# Designing a Minibinder Against a Bacterial Sugar Transporter Subunit

The target is PTS sugar transporter subunit IIB, from Bacteria.

Target sequence: MKILLICAVGMSTSLIVKKMQEIAPEGIQIKADASSNLNEIIDGYDVVLIGPQIRFRETQIREIAKDKNIAVGLIEPIWYGRLMVKEILEYALDLGKERG

Starting binder sequence: PSFRERLESFRNLLYRALSKVSESDVEARQRLEGIREIFDAVVDLFEEREGEESEEMRENTTFMRFFMEENASFARAVIAAQ

Computed backbone of the complex, before any changes:
């Protein structure tokens, strides 16, 4: 399963991705990316997580993902701010199960 | 400056940017609101666990330093554009 976090680019997002990868089950890949080229960056992922800072793009991301069998979810600000990476990962894994 | 002073400075900067951002700039306004929601959750954590010296709190301090540095430039740019 491949999980993409669409967030603001930076070390804070990199820390979240690192900590998620450290606890993730074998075979789970986690990447982060900037939101500028949505059609290009979400291809090949099973789950897309939307960061709170780019919530304004939620509708656009869901439209692009609709016919690509990509699950989409919004990260709660409290999960992001408090580094609740177990909750973020469990949310992503649940989303990925629902799509297939 | 102390970590608390950095938090107070960023809070003032962020809320100033929120007060100045144009209602018509939906993208910038919503981005600033997302930043605020994350910031508030972190500040609440530091208030709840004031004085705690744990690996978890050190990691949250590191996250917050990165977060504030990364978003201060955006907030200043919003203010300057008004």
């Amino acid at each position: 399963m491949k999980i993409l976090l669409i967030c603001a680019v930076g070390m804070s997002t990199s820390l979240i991705v690192k900590k998620m990868q450290e606890i993730a089950p074998e075979g789970i890949q986690i990447k982060a990316d900037a939101s500028s080229n949505l059609n290009e960056i979400i291809d090949g992922y099973d789950v897309v997580l939307i960061g709170p800072q780019i919530r304004f793009r939620e509708t656009q991301i869901r439209e692009i993902a609709k016919d690509k069998n990509i699950a989409v979810g919004l990260i709660e600000p409290i999960w992001y701010g408090r580094l609740m990476v177990k909750e973020i990962l469990e949310y992503a894994l649940d989303l990925g199960k629902e799509r297939g | 400056p102390s970590f608390r002073e950095r938090l107070e400075s960023f809070r003032n900067l962020l809320y100033r940017a929120l007060s100045k951002v144009s209602e018509s700039d939906v993208e910038a306004r919503q981005r600033l609101e997302g930043i605020r929601e994350i910031f508030d959750a972190v500040v609440d954590l530091f208030e709840e666990r004031e004085g705690e010296e744990s690996e978890e709190m050190r990691e949250n301090t590191t996250f917050m330093r990165f977060f504030m540095e990364e978003n201060a430039s955006f907030a200043r740019a919003v203010i300057a554009a008004q």

Everything that follows, structures and binding effects alike, is computed; nothing here has been measured.

## 1. L45->E

We begin on the binder's second helix. L45 rests its greasy side chain against the target's R82, and the replacement puts a glutamate there. This design is predicted to diminish binding severely, so the starting design remains the running best. E45 still lies against R82, but the salt bridge between the binder's E37 and the target's R55 disappears, as does the contact between the binder's N60 and the target's L83. A negative charge beside an arginine sounds attractive, yet no salt bridge forms here. The likely reason for the loss is that this spot favors a hydrophobic side chain over a charged one.

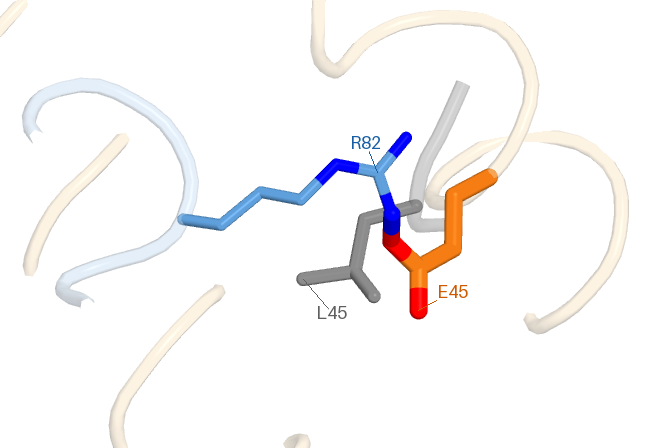
Close-up of L45->E, with the old side chain in gray, the new one in orange and the target's R82 in blue. Throughout, dashed lines are the polar contacts of just the one model drawn; a bond that most other predictions lack is treated as absent in the text.

## 2. N60->I + E70->Q

Both replacements sit on the third helix. N60 leans on the target's L83. E70 lies against G10 and hydrogen-bonds to S12 and to the backbone of M11 and S12. Together, the two changes are predicted to destabilize the complex. The running best stands.

I60 only grazes L83, and Q70 shifts to V9, giving up its hydrogen bonds. Elsewhere, the binder's A41 trades its contact with I78 and its backbone hydrogen bond to R82 for a contact with G81. The lost hydrogen bonds at position 70 probably matter, but this pairing cannot separate the two replacements.

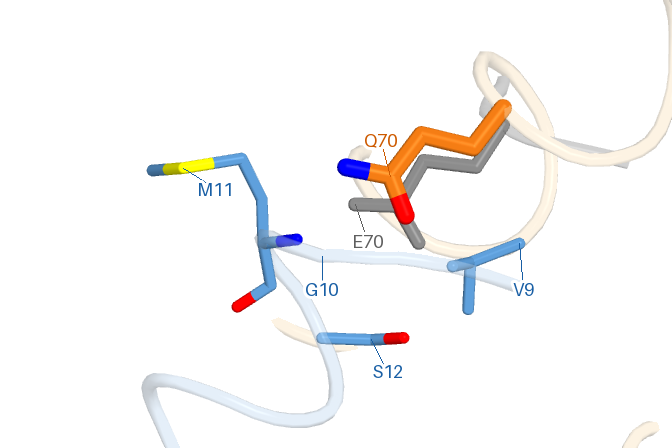
Close-up of E70->Q, with the target's V9, G10, M11 and S12.

## 3. E70->D

Here is position 70 again, alone this time. The running best still has E70, with its hydrogen bonds around M11 and S12. Aspartate carries the same negative charge on a shorter side chain. Binding is predicted to hold steady, and E70 stays in the running best. D70 recovers the whole set: contact with G10, and hydrogen bonds to S12 and to the backbone of M11 and S12. The simplest inference is that the acidic group matters more here than the length of the side chain carrying it.

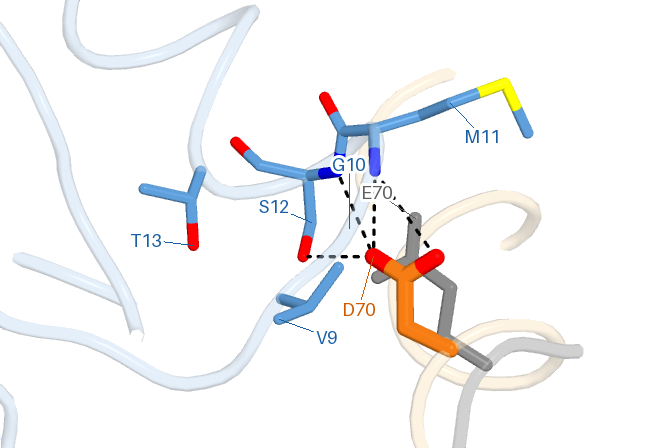
Close-up of E70->D, with the target's V9, G10, M11, S12 and T13.

## 4. F63->W + E70->R

F63, on the third helix, sits amid the target's S12, L15, I16, Y80, G81 and L83. This design gives it a larger aromatic ring and, at the same time, reverses the charge at E70, the residue that hydrogen-bonds around M11 and S12. The pair is predicted to destabilize the complex badly, and neither change is kept.

W63 gains a hydrogen bond to the backbone of S12 but loses I16. R70 touches only V9, with none of the old hydrogen bonds. Replacing an acid with a base is a plausible cause, though the larger ring may contribute too.

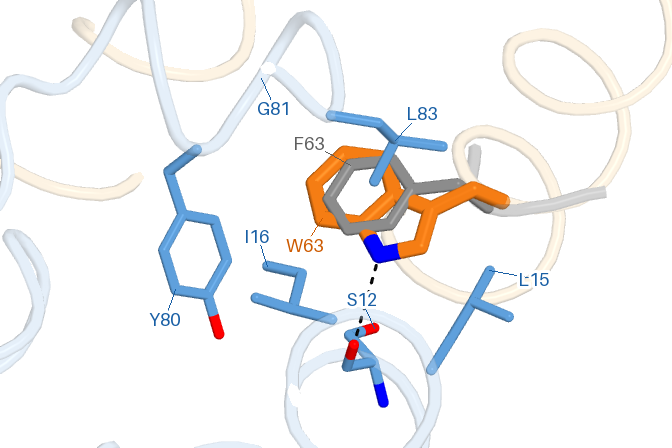
Close-up of F63->W, with the target's S12, L15, I16, Y80, G81 and L83.

## 5. N71->Q

N71 is next door to E70 on the third helix, but it merely brushes the target's Q53. Glutamine has the same amide group on a longer side chain. The predicted effect on binding is negligible, and the running best keeps N71. Q71 now skims A8 instead, while the binder's I38 lets go of Q53. A similar polar group moving between two weak contacts would be expected to change little.

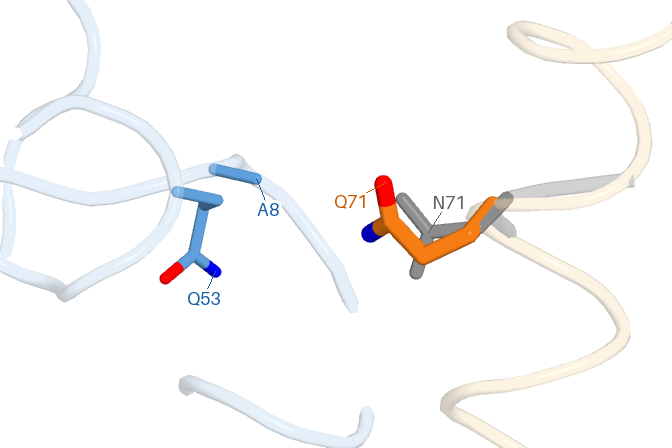
Close-up of N71->Q, with the target's A8 and Q53.

## 6. D44->S + L45->M

Back on the second helix, D44 hovers near the target's R82 without a firm contact, while L45 rests against that same arginine. The replacements bring a small polar side chain and a flexible hydrophobic one. The complex is predicted to be neither stabilized nor destabilized, and the running best does not change.

S44 forms a hydrogen bond to R82, M45 keeps the contact with it, and the binder's F67 now meets Y80. Those gains bring no predicted benefit, and the contacts do not say why. Methionine at 45 does at least preserve the hydrophobic character that glutamate removed.

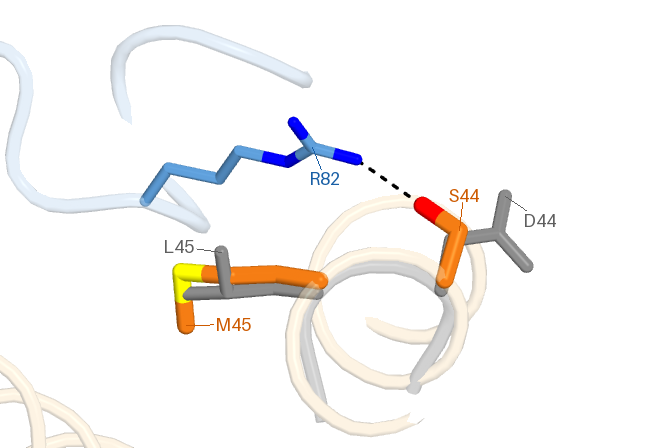
Close-up of D44->S + L45->M, with the target's R82.

## 7. E37->I + E70->Q

E37, on the second helix, forms a salt bridge with the target's R55 and also rests against P77. Its replacement is hydrophobic. E70, with its hydrogen bonds around M11 and S12, becomes glutamine once more. This design is predicted to diminish binding drastically, so both glutamates stay.

I37 keeps P77 but cannot pair with R55. Q70 has only fleeting contacts with V9, G10, M11 and S12, and N60 loses L83. Two acidic side chains with polar or charged partners are gone at once, a reasonable explanation for the drop, though their shares cannot be told apart.

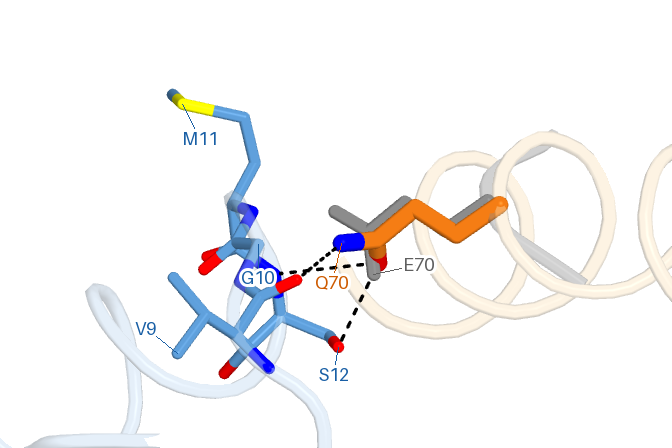
Close-up of E70->Q, with the target's V9, G10, M11 and S12.

## 8. F66->Y

F66 is a third-helix residue lying against the target's M11 and S12. Tyrosine keeps the aromatic ring and adds a hydroxyl. Predicted binding comes out level, and F66 remains in the running best. Y66 covers the same two residues, and its hydroxyl picks up no hydrogen bond to the target. The shared ring probably accounts for the similar result.

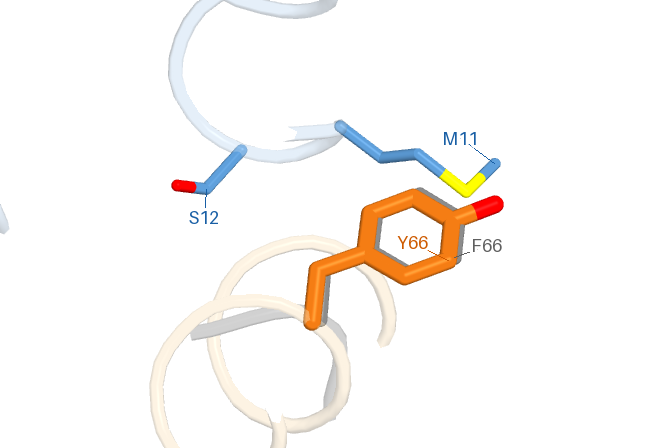
Close-up of F66->Y, with the target's M11 and S12.

## 9. A41->R + L45->I

A41 faces the target's I78 from the second helix, and its backbone hydrogen-bonds to R82. L45 rests against R82 as well. One replacement introduces a long, positive side chain; the other swaps one hydrophobic residue for another. The pair is predicted to weaken the complex, and the running best is retained.

R41 keeps both of A41's contacts, and I45 stays against R82. What goes missing is the salt bridge between the binder's E48 and R82, along with N60's contact with L83. A new positive charge near R82 may be unfavorable, but the isoleucine cannot be ruled out as a contributor.

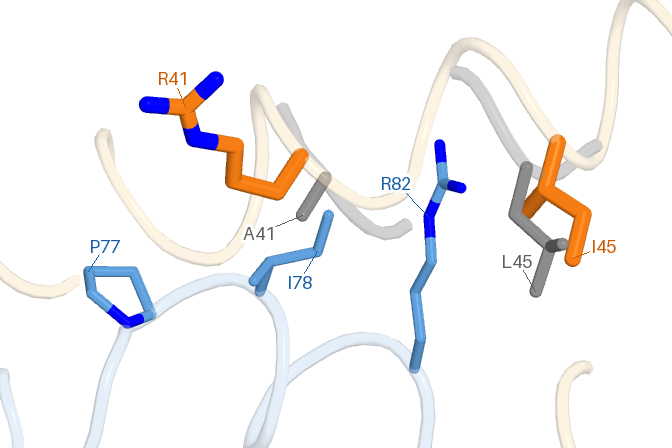
Close-up of A41->R + L45->I, with the target's P77, I78 and R82.

## 10. F63->H

We return to F63, surrounded by the target's S12, L15, I16, Y80, G81 and L83. Histidine offers a smaller, more polar aromatic ring. This design is predicted to boost binding, and it becomes the running best, so H63 is carried forward.

H63 keeps all of those neighbors except G81 and adds a hydrogen bond to the backbone of Y80. The binder's F67 also comes to rest against Y80, while N60 loosens from L83. A ring that can both fill space and hydrogen-bond plausibly suits this mixed surface.

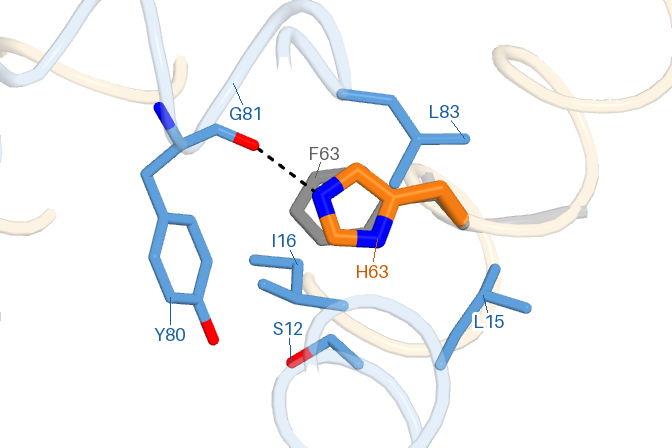
Close-up of F63->H, with the target's S12, L15, I16, Y80, G81 and L83.

## 11. I38->S + A41->D

With H63 in place, attention moves to the second helix. I38 spreads across the target's P52, Q53, P77 and Y80; A41 touches I78 and hydrogen-bonds to R82 through its backbone. The replacements are a small polar residue and an acid. Together they are predicted to diminish binding sharply, and the running best keeps I38 and A41.

S38 makes only faint contacts. D41 holds I78 and gains a salt bridge with R82, but E48 loses its own. Removing a hydrophobic side chain from between two prolines and a tyrosine is a likely cost, one the new salt bridge evidently does not repay.

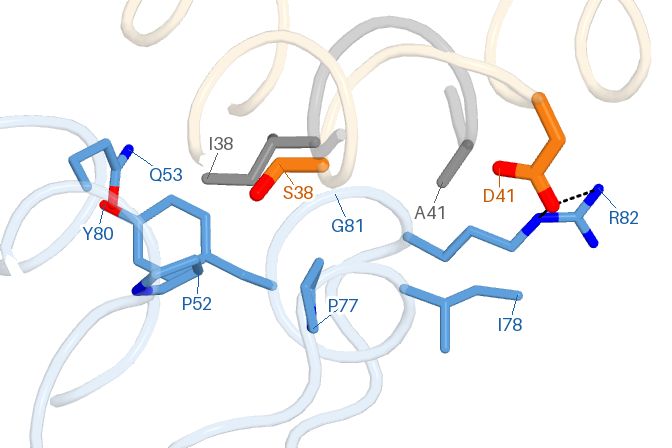
Close-up of I38->S + A41->D, with the target's P52, Q53, P77, I78, Y80, G81 and R82.

## 12. V42->D

V42, also on the second helix, lies against the target's G81. The replacement is similar in size but negatively charged. On its own, it is predicted to destabilize the complex heavily, so V42 stays. D42 still touches G81, and no other contact changes, so the contact pattern alone does not explain the result. The likely penalty is a charge placed where a hydrophobic side chain had been, with no salt bridge to compensate.

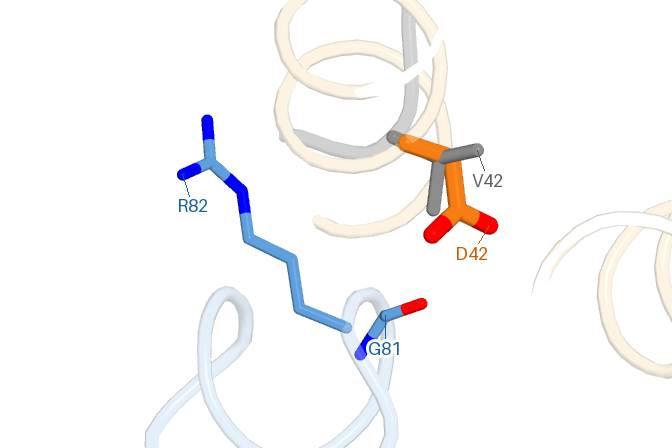
Close-up of V42->D, with the target's G81 and R82.

## 13. E59->Y + E70->W

On the third helix, E59 forms a salt bridge with the target's K19, and E70 keeps its hydrogen bonds around M11 and S12. Both acids give way to large aromatic residues. A steep loss of binding is predicted, and neither replacement is adopted.

Y59 merely skirts L15, K19 and L83. W70 presses against V9 and G10 without hydrogen bonds, and H63 gains G81. Two aromatic rings apparently cannot stand in for two acids, although the design does not show which substitution costs more.

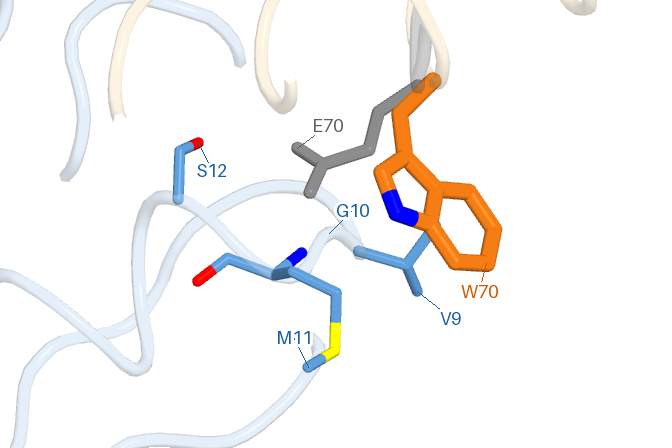
Close-up of E70->W, with the target's V9, G10, M11 and S12.

## 14. E70->D

This is the earlier aspartate replacement, now tested alongside H63. E70 again starts with G10 and the hydrogen bonds to S12 and to the backbone of M11 and S12. Once more, predicted binding barely moves, and E70 remains. D70 reproduces every one of those contacts, and F66 additionally reaches L15. As before, keeping the acidic group seems to be enough.

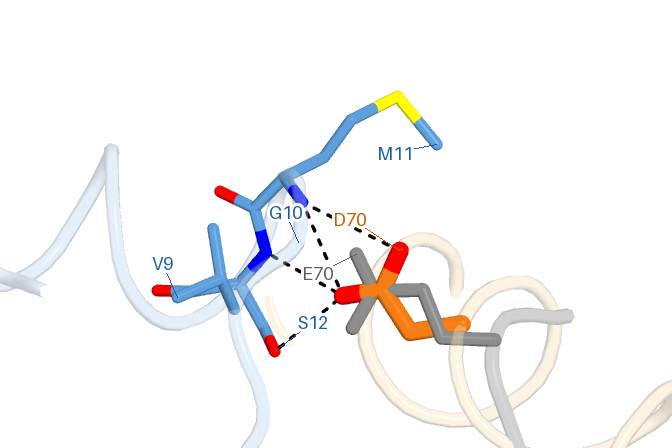
Close-up of E70->D, with the target's V9, G10, M11 and S12.

## 15. D44->M

D44 only skims the target's R82. Methionine removes its negative charge and adds a longer, hydrophobic side chain. The complex is predicted to be about as stable as before, and the running best stays put. M44 touches R82 just as lightly. With so little contact on either side of the change, the identity of this residue probably matters little.

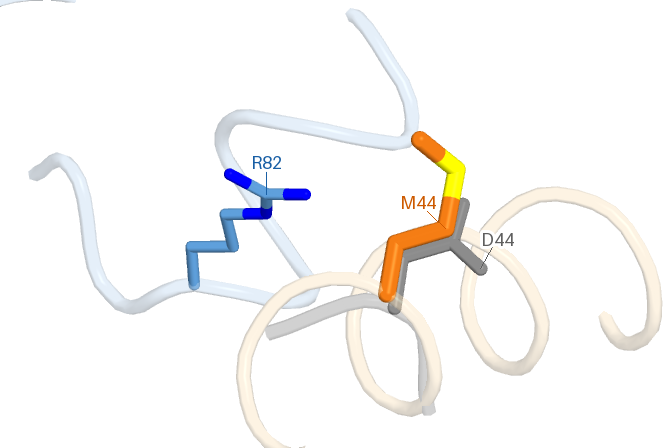
Close-up of D44->M, with the target's R82.

## 16. I38->M + E70->A

I38 covers the target's P52, Q53, P77 and Y80, while E70 supplies the hydrogen bonds around M11 and S12. One replacement is another hydrophobic residue; the other cuts the side chain down to a methyl group. The combination is predicted to diminish binding greatly, and the running best is unaltered.

M38 holds P52 and Y80, gains G81, and loses Q53 and P77. A70 scarcely meets V9. The salt bridge from E48 to R82 and F67's contact with Y80 also vanish. Losing the acid at 70 is a likely contributor, but methionine's share remains unknown.

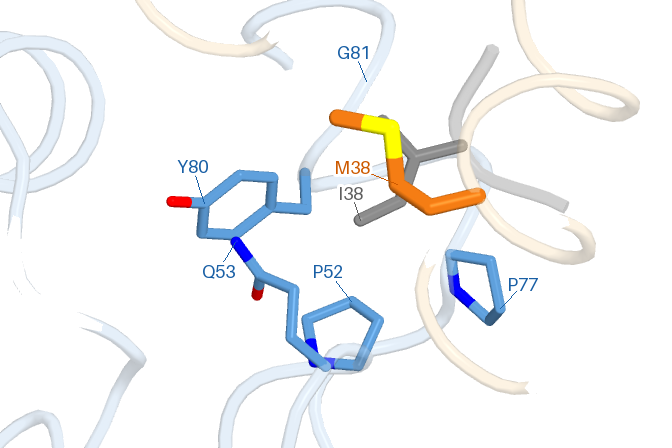
Close-up of I38->M, with the target's P52, Q53, P77, Y80 and G81.

## 17. L45->V + N60->Q

L45 rests against the target's R82. N60, since the arrival of H63, has only loose contacts with G81, R82 and L83. The replacements are a shorter hydrophobic residue and a longer amide. No real shift in binding is predicted, and neither is carried forward.

V45 keeps R82, and Q60 touches it too while hydrogen-bonding to the backbone of G81. V42 also reaches R82, but E48 loses its salt bridge there. These gains and losses may offset one another.

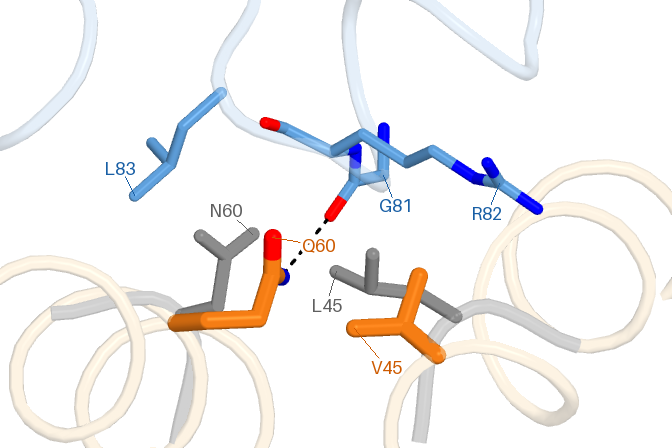
Close-up of L45->V + N60->Q, with the target's G81, R82 and L83.

## 18. E8->R + G34->A

E8, on the first helix, has no steady contact with the target. G34, on the second, lightly grazes P52 and Q53. The replacements reverse a charge at the first position and add a methyl group at the second. This design is predicted to stabilize the complex further, and both changes enter the running best.

R8 still makes no steady contact, while A34 now rests against P52. The added nonpolar contact is a plausible source of the gain, but the arginine's contribution is untested.

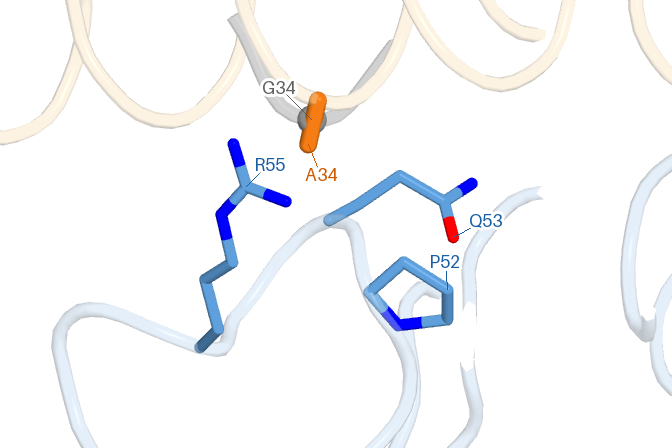
Close-up of G34->A, with the target's P52, Q53 and R55.

## The overall best

The last design is the overall best, combining E8->R, G34->A and F63->H. It is predicted to bind far better than the starting design.

Final binder sequence: PSFRERLRSFRNLLYRALSKVSESDVEARQRLEAIREIFDAVVDLFEEREGEESEEMRENTTHMRFFMEENASFARAVIAAQ

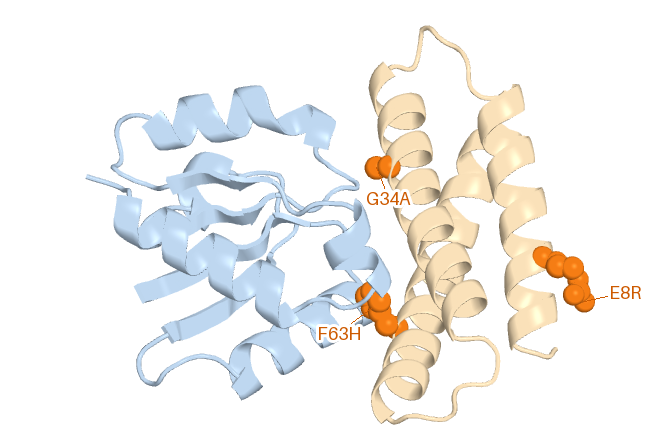
The whole final complex, with the target in pale blue, the binder in pale orange, and the side chains that differ from the start as orange spheres.

## What this target wants from a binder

The predictions favor a two-helix surface that mixes hydrophobic contacts with well-placed acids. On the third helix, position 70 calls for an acid near M11 and S12. Aspartate serves as well as glutamate, while every design with a glutamine, arginine, tryptophan or alanine there loses ground, always alongside a second change. Position 63 favors histidine, an aromatic ring with polar character; tryptophan fares badly, but only together with a charge reversal at 70. Position 66 accepts phenylalanine or tyrosine.

On the second helix, position 42 favors valine over a negative charge. Position 45 tolerates leucine, and methionine or valine in paired designs, but not glutamate; isoleucine remains uncertain. Position 38 appears to want a hydrophobic side chain for P52, P77 and Y80, and a small alanine looks safest at 41, though the evidence at both comes from paired changes. Alanine at 34 is promising, with the same caution.

Acids at 37 and 59 have basic partners in R55 and K19, and the predictions lean toward keeping them, though neither has been tested alone. Positions 44 and 71 are forgiving. What to avoid, above all, is placing a charge in a hydrophobic spot merely because an arginine is nearby, or giving up the acid at 70. A new contact is not, by itself, a predicted improvement.